We start with a 71-residue minibinder, modelled against an Ecp2 effector protein-like domain-containing protein from Bipolaris.

Here is the target: MRFSTPVIVASLAASAVAAPTSPAPRSMLEKRLNYCGATTFINNSSGGSPWIADCQTLFDRIAGDGSWFVEPQQKRIASWGTCEFGARTVNNVITTIGNEDVRDLTRDAIARFAWQGRVGASGIVDCGPQQNVKVWWGVYHT

And here is the starting design: QLKLKISLKELLDIFRRYLKEQGYSDEEIEAFVKVFKRNPEIFLRNLNEIGGEPTEEKISEAMAMFVEEVQ

Folding the sequences together gives this model.
Amino acid sequence: MRFSTPVIVASLAASAVAAPTSPAPRSMLEKRLNYCGATTFINNSSGGSPWIADCQTLFDRIAGDGSWFVEPQQKRIASWGTCEFGARTVNNVITTIGNEDVRDLTRDAIARFAWQGRVGASGIVDCGPQQNVKVWWGVYHT
Amino acid sequence: QLKLKISLKELLDIFRRYLKEQGYSDEEIEAFVKVFKRNPEIFLRNLNEIGGEPTEEKISEAMAMFVEEVQ
């Protein structure tokens, strides 16, 4: 009989397991998000400030990272080498900051406050779905 | 309008409990938690769309919407 091979095909059909759909959600890592609007800027550049090159690398590396929770406790949002972008909410609430907000703030901080190859900056920005939550952000040494 | 006045730790504990009640394994729960933490805009937008004070029922509804959206 010429059809004993169909048994092999059935066992190979189980190789659909080789493309498992994880019960975990699909990655959303390729997101470009803004949740922030108006900001103030404070020049904090000093000899203790991060190198601009590290802040430029931070800017490049988060281009698809989506967003982060921001909470009353100060936290690191992103970092590279000497450069950290960190944030906290001014009041006792939580909100979000998008990767394009962090990139925009970092780039604008460099453009405004570059000093001897370093940059330091901080400010208060309005963030969240309604841009009504005040966030203290900073670019500073890790 | 909408201002969520719980800690992130409390929010994640609520989310883990919600997922356990839905029958997810511990591995699946932590995978969802990682996506939740990394994409806060999804939950916060969903909660904002429901509107009003963020009661436990609205938080749970926004979590259900999140799970449906990211699957």
């Amino acid at each position: 009989m010429r059809f004993s091979t169909p048994v092999i095909v059935a066992s190979l059909a189980a190789s659909a397991v080789a493309a498992p759909t994880s019960p975990a959600p699909r990655s959303m890592l390729e997101k470009r998000l803004n949740y922030c609007g108006a900001t103030t800027f404070i020049n904090n550049s000093s000899g203790g400030s991060p190198w601009i090159a590290d802040c430029q690398t931070l800017f490049d590396r988060i281009a698809g990272d989506g967003s982060w929770f921001v909470e009353p406790q100060q936290k690191r949002i992103a970092s590279w080498g000497t450069c950290e972008f960190g944030a906290r909410t001014v009041n006792n609430v939580i909100t979000t900051i998008g990767n394009e907000d962090v990139r925009d703030l970092t780039r604008d901080a460099i453009a405004r406050f570059a000093w001897q190859g370093r940059v330091g900056a901080s400010g208060i920005v309005d963030c969240g779905p309604q841009q009504n939550v005040k966030v203290w952000w900073g670019v500073y040494h890790t | 309008q909408l201002k969520l006045k719980i800690s992130l730790k409390e929010l994640l504990d609520i989310f883990r409990r919600y997922l356990k009640e839905q029958g997810y394994s511990d591995e699946e729960i932590e995978a969802f938690v990682k996506v939740f933490k990394r994409n806060p805009e999804i939950f916060l937008r969903n909660l904002n769309e429901i509107g009003g004070e963020p009661t436990e029922e609205k938080i749970s509804e926004a979590m259900a919407m999140f799970v449906e959206e990211v699957q």

All the structures and outcomes are computed, with no experiment behind them.

The binder's opening loop pairs backbone to backbone with target I94 through L4. Binder L8 and L11 in helix 1, and F36, P40 and L44 in helix 2, gather around target F69. Helix 2 also reaches target S67 through R38 and E41, and target P129 and Q130 through N48. We compare each variant with the best design so far, which we call the parent sequence.

## Variant 1: L8R+L44R

Binder L8 rests against target F69 and E71, and binder L44 against target F69, T95 and T96. For predicted binding, making both arginine is very harmful. No reliable pose emerges, probably because charge suits this nonpolar patch poorly, though we cannot apportion the blame.

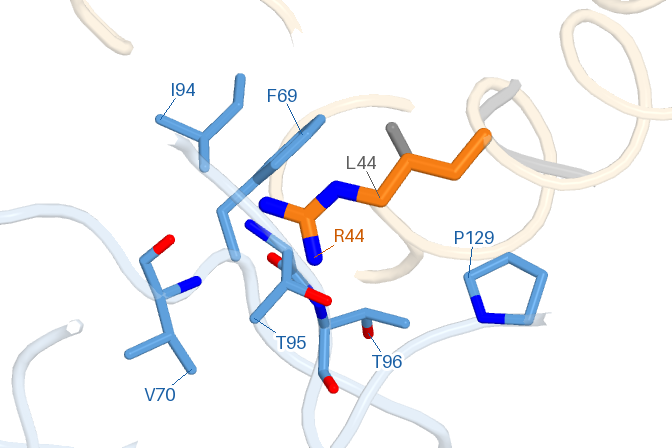
L44R is overlaid on the parent's pose near target F69, T95 and T96, with the old side chain gray, the new one orange and target residues blue. The close-ups each come from a single predicted structure, whose polar contacts are dashed; some don't hold up in repeat predictions, and the text doesn't count them.

## Variant 2: L4F

In the binder's loop, L4 touches target I94 with both backbone and side chain. Predicted affinity after L4F is reduced. The binder's placement becomes uncertain, and the ring may be too bulky to let the backbones pair.

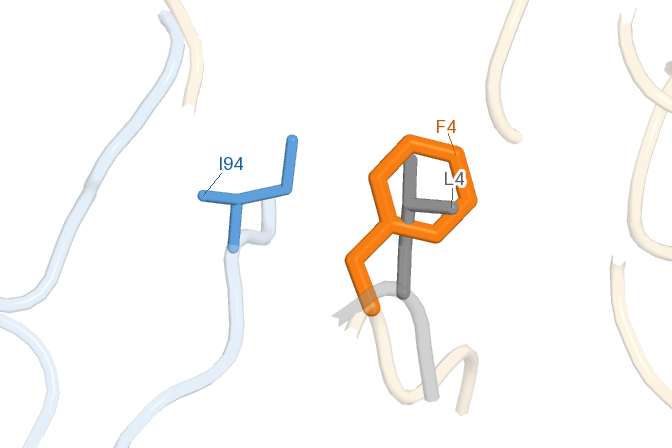
L4F is overlaid on the parent's pose beside target I94.

## Variant 3: I42E

Binder I42, in helix 2, leans on target M28. I42E likely makes a far poorer binder than the parent sequence. We get no dependable pose, so we can only suspect that a negative charge is unwelcome here.

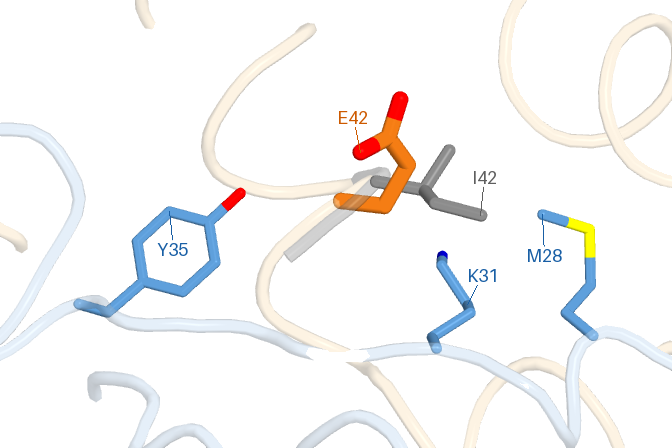
I42E is placed on the parent's pose near target M28, K31 and Y35.

## Variant 4: L44M

Back to binder L44, which lies against target F69, T95 and T96. For modelled binding, L44M is highly beneficial, and this becomes the parent sequence. Methionine touches target F69 and P129, and the pose shifts, bringing binder L2 onto target P129 and Q130 while binder R38 loses hydrogen bonds. A flexible nonpolar chain may fit this space better than a branched one.

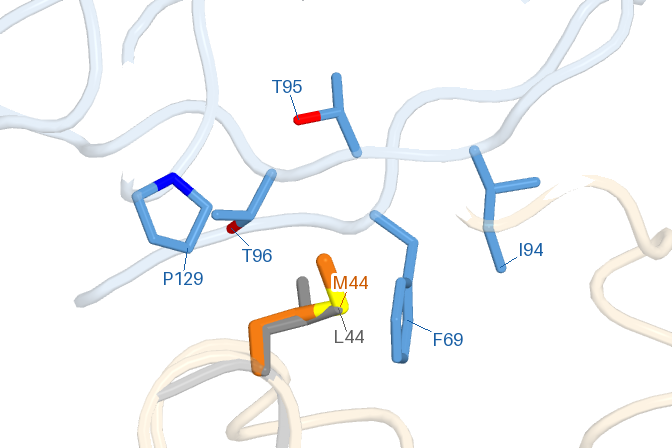
L44M appears among target F69, T95, T96 and P129, with the old binder overlaid on the new pose.

## Variant 5: E41H+N48V

In helix 2, binder E41 forms a salt bridge with target K31, touches L33 and Y35, and hydrogen-bonds to S67. Binder N48 touches target P129 and hydrogen-bonds to Q130. Computed affinity after E41H+N48V is improved, and we carry both edits forward.

Histidine keeps those partners except K31, and valine rests on P129 and Q130. The pose shifts, and the binder's first residues engage target N132. Nonpolar packing by valine may help, but neither edit is tested alone.

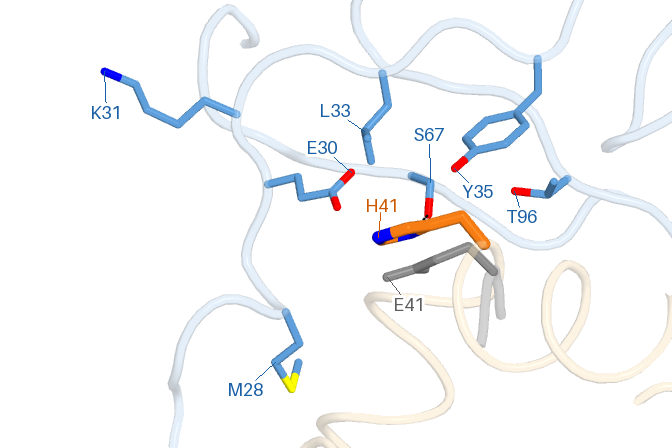
E41H is shown with target K31, L33, Y35 and S67.

## Variant 6: L2I+E69D

Binder L2 hydrogen-bonds through its backbone to target Q130 and N132, while binder E69, in helix 3, grazes target M28. L2I+E69D is predicted to be on par with the parent sequence, which we keep. The pose moves but these contacts persist, presumably because backbone bonds tolerate a similar side chain.

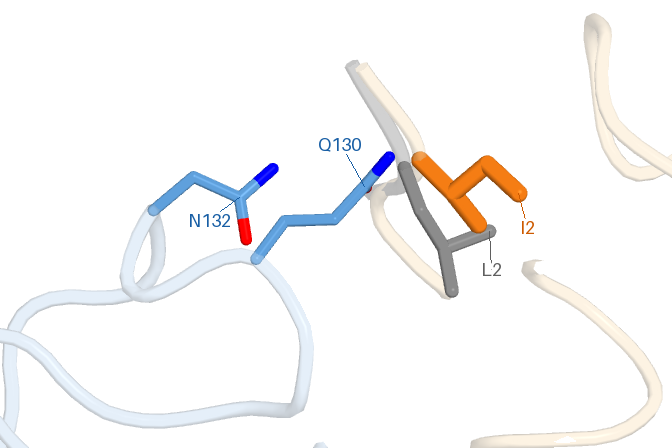
L2I is shown beside target Q130 and N132.

## Variant 7: K5S

K5, in the binder's loop, only brushes target N92 and V93. For predicted binding, K5S is inconsequential, and we leave it behind. Serine makes the same faint contact, suggesting that this side chain contributes little.

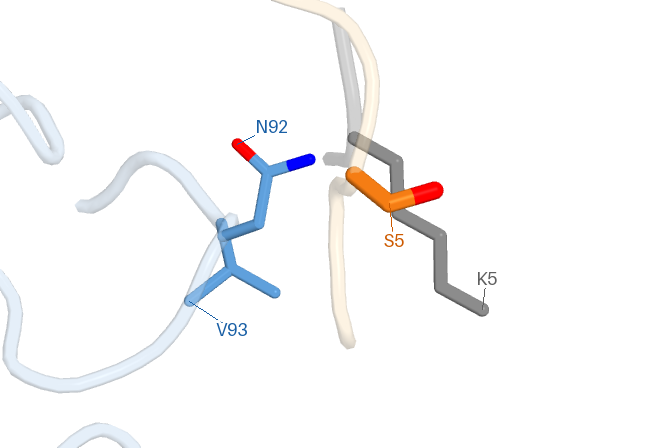
K5S is shown beside target N92 and V93.

## Variant 8: R38V

In the current parent sequence, binder R38 again hydrogen-bonds to the backbone of target D65 and S67. Expected affinity after R38V is sharply reduced. The pose shifts and valine hardly reaches S67. The likely cost is losing arginine's long, hydrogen-donating side chain.

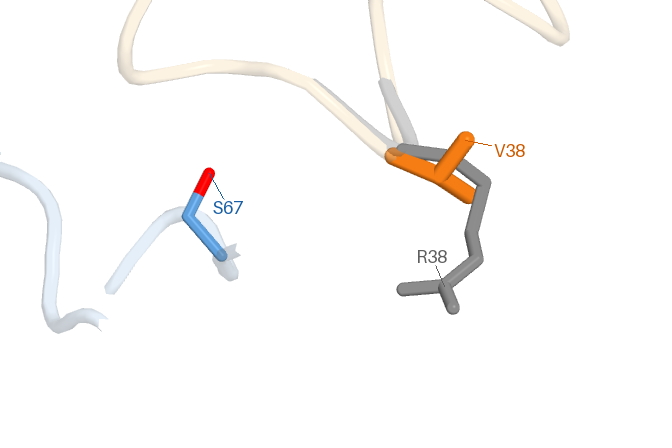
R38V appears near target S67, with the old binder overlaid on the new pose.

## Variant 9: P40F

Binder P40 nestles against target S67, W68, F69 and T96. P40F is predicted to bind far more weakly than the parent sequence. No trustworthy pose remains, probably because helix 2 lies too close to the target here to admit a large ring.

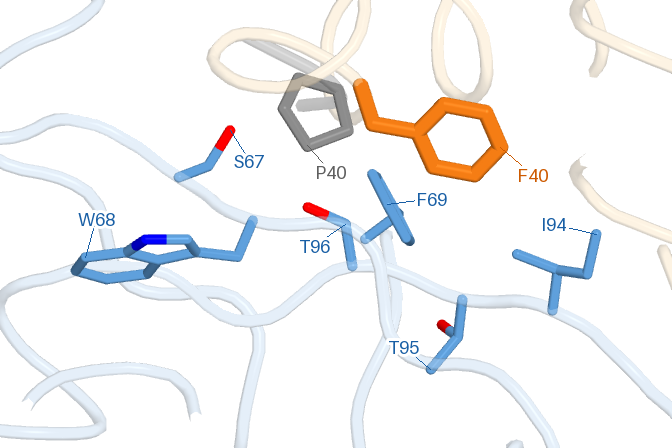
P40F is shown among target S67, W68, F69 and T96.

## Variant 10: L4W+V48I

Binder L4 pairs with target I94, and binder V48 sits on target P129 and Q130. For computed binding, L4W+V48I is very harmful. The binder cannot be placed with confidence. Given L4F, we might suspect tryptophan's bulk, but V48I could contribute too.

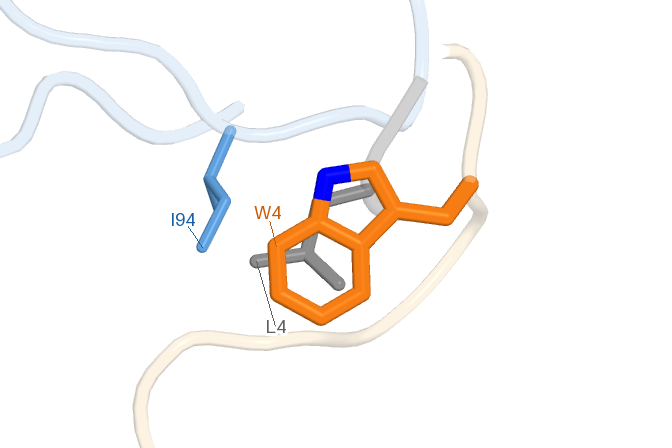
L4W is shown beside target I94.

## Variant 11: F36H

Binder F36 presses against another aromatic residue, target F69. Modelled affinity after F36H is greatly reduced. There is no convincing pose to inspect, but a smaller, more polar ring plausibly weakens the nonpolar cluster.

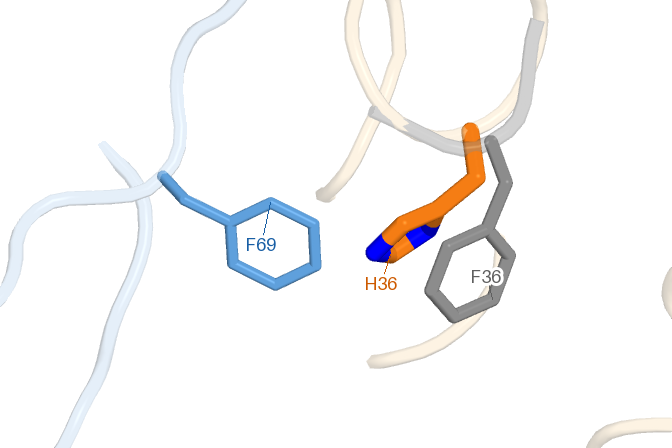
F36H is overlaid on the parent's pose beside target F69.

## Variant 12: P40G

We return to binder P40, against target S67, W68, F69 and T96. P40G is predicted to make a better binder, and this becomes the parent sequence. Glycine gives up that packing but makes a backbone hydrogen bond to S67. As the pose shifts, binder R38 pairs backbones with S67, and binder H41 trades target L33 for G66. Glycine is tiny and has the backbone NH that proline lacks, which probably permits a closer fit.

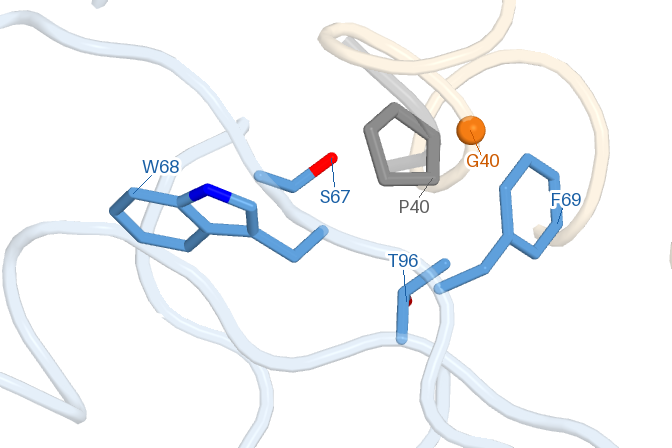
P40G is shown among target S67, W68, F69 and T96.

## Variant 13: I42Y

By now, binder I42 has no lasting contact with the target. For expected binding, I42Y makes little difference, so isoleucine stays. Tyrosine adds a hydrogen bond to target D65, perhaps too exposed to water to gain much.

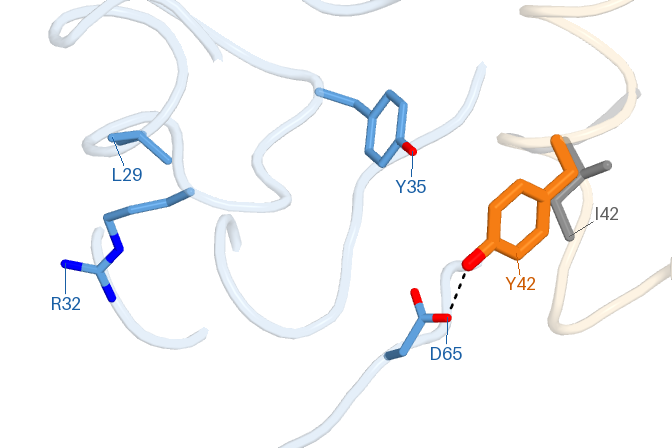
I42Y is shown with target L29, R32, Y35 and D65.

## Variant 14: L11W

Binder L11, in helix 1, lies against target F69. Predicted affinity after L11W falls steeply. Tryptophan meets target I94 instead, and in the shifted pose the binder's loop loses contacts with target V93 and N132. Despite gains elsewhere, the large ring seems to dislodge that loop.

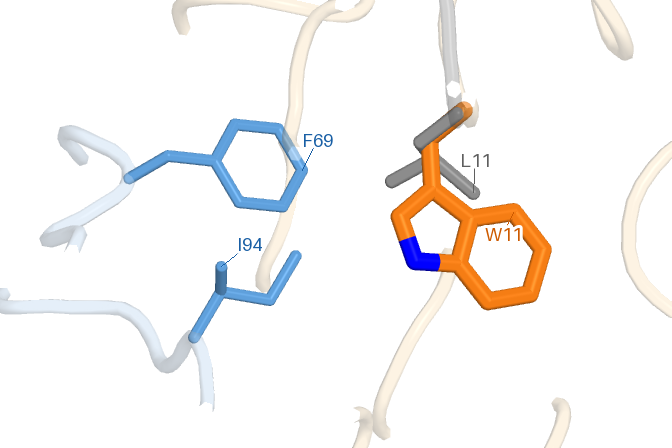
L11W is shown with target F69 and I94.

## Variant 15: R45Y

Binder R45, in helix 2, just skims target P129. R45Y is expected to bind about as well as the parent sequence, and is not kept. The pose shifts and tyrosine settles against target Y35 and P129. The contacts do not explain why this brings no gain.

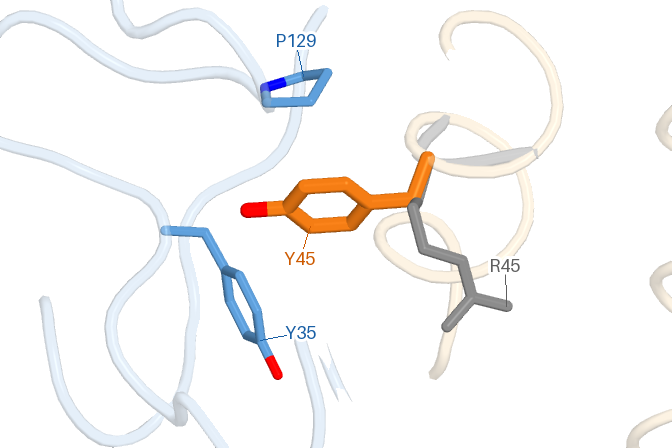
R45Y appears near target Y35 and P129, with the old binder overlaid on the new pose.

## Variant 16: H41D

Binder H41 touches target Y35, G66 and S67, and hydrogen-bonds to S67. For modelled binding, H41D is inconsequential, so histidine stays. In a shifted pose, aspartate keeps the S67 bonds, hydrogen-bonds to Y35 and forms a salt bridge with target K31, while binder R38 forms one with target D65. The cost of stripping water from these charges may cancel the benefit.

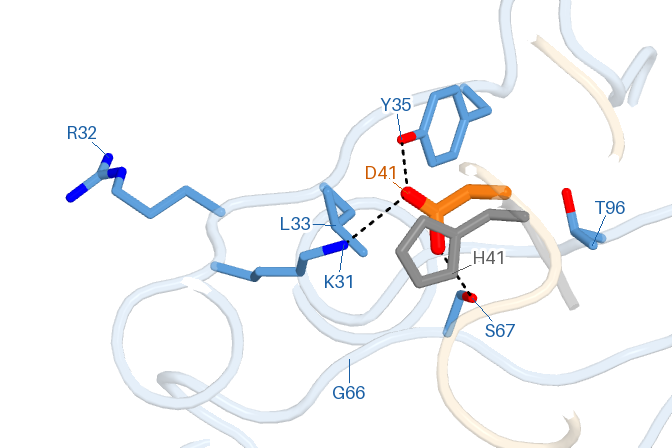
H41D is shown with target K31, L33, Y35 and S67.

## Variant 17: L8D

Binder L8 sits against target F69 and E71. Computed affinity after L8D is much reduced. Aspartate holds no stable contact, the pose shifts, and binder L2 loses its bond to target N132. A short acid probably covers F69 poorly and is repelled by E71.

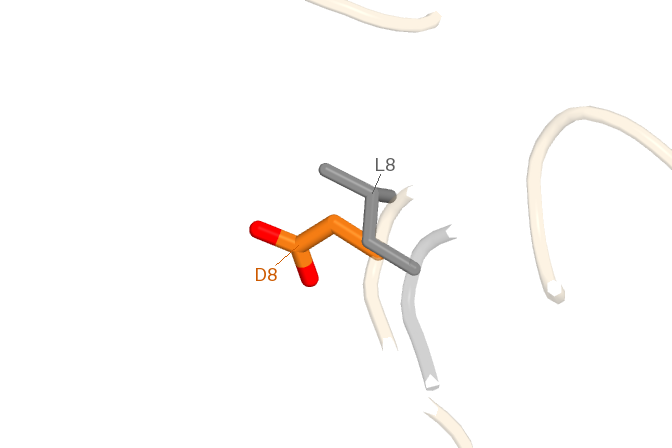
L8D is shown with the old binder overlaid on the new pose and no target residue near enough to draw.

## Variant 18: V70F

Binder V70, in helix 3, makes no consistent contact with the target. V70F is predicted to be on par with the parent sequence, and valine stays. Phenylalanine finds no lasting partner either, presumably because this position lies outside the interface.

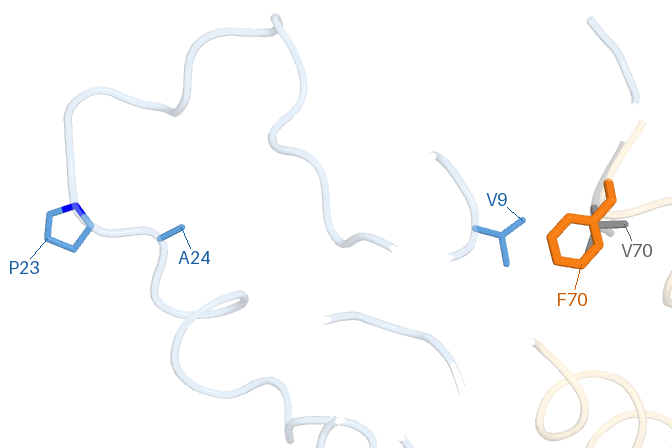
V70F is shown with target V9, P23 and A24.

## What this target wants

The best design carries P40G+E41H+L44M+N48V. Its modelled interface is confident, and it is predicted to bind far better than the start.

Here is its sequence: QLKLKISLKELLDIFRRYLKEQGYSDEEIEAFVKVFKRNGHIFMRNLVEIGGEPTEEKISEAMAMFVEEVQ

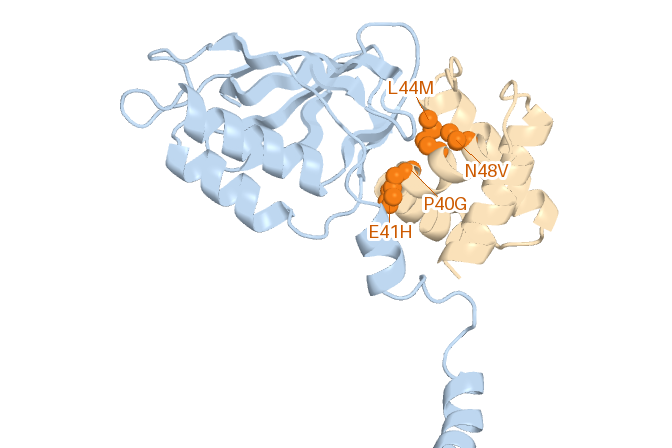
The whole final complex has the target in pale blue, the binder in pale orange and the side chains that differ from the start as orange spheres.

The predictions favor a nonpolar cover for target F69, supplied by binder L8, L11 and F36. They favor close hydrogen bonding to target S67, with arginine at binder position 38, glycine at 40 and a polar residue at 41, where histidine and aspartate fare alike. Against target P129 they favor a flexible methionine at binder position 44, accompanied by V48, whose own contribution is untested. The binder's opening loop lies along target I94 and N132, with leucine the preferred residue at position 4.

They disfavor large rings at binder positions 4, 11 and 40, charge or polarity in the cluster around target F69, glutamate at binder position 42, and shortening binder R38 to valine. The edits tried at binder positions 2, 5, 45, 69 and 70 matter little, and extra contacts alone do not ensure stronger predicted binding.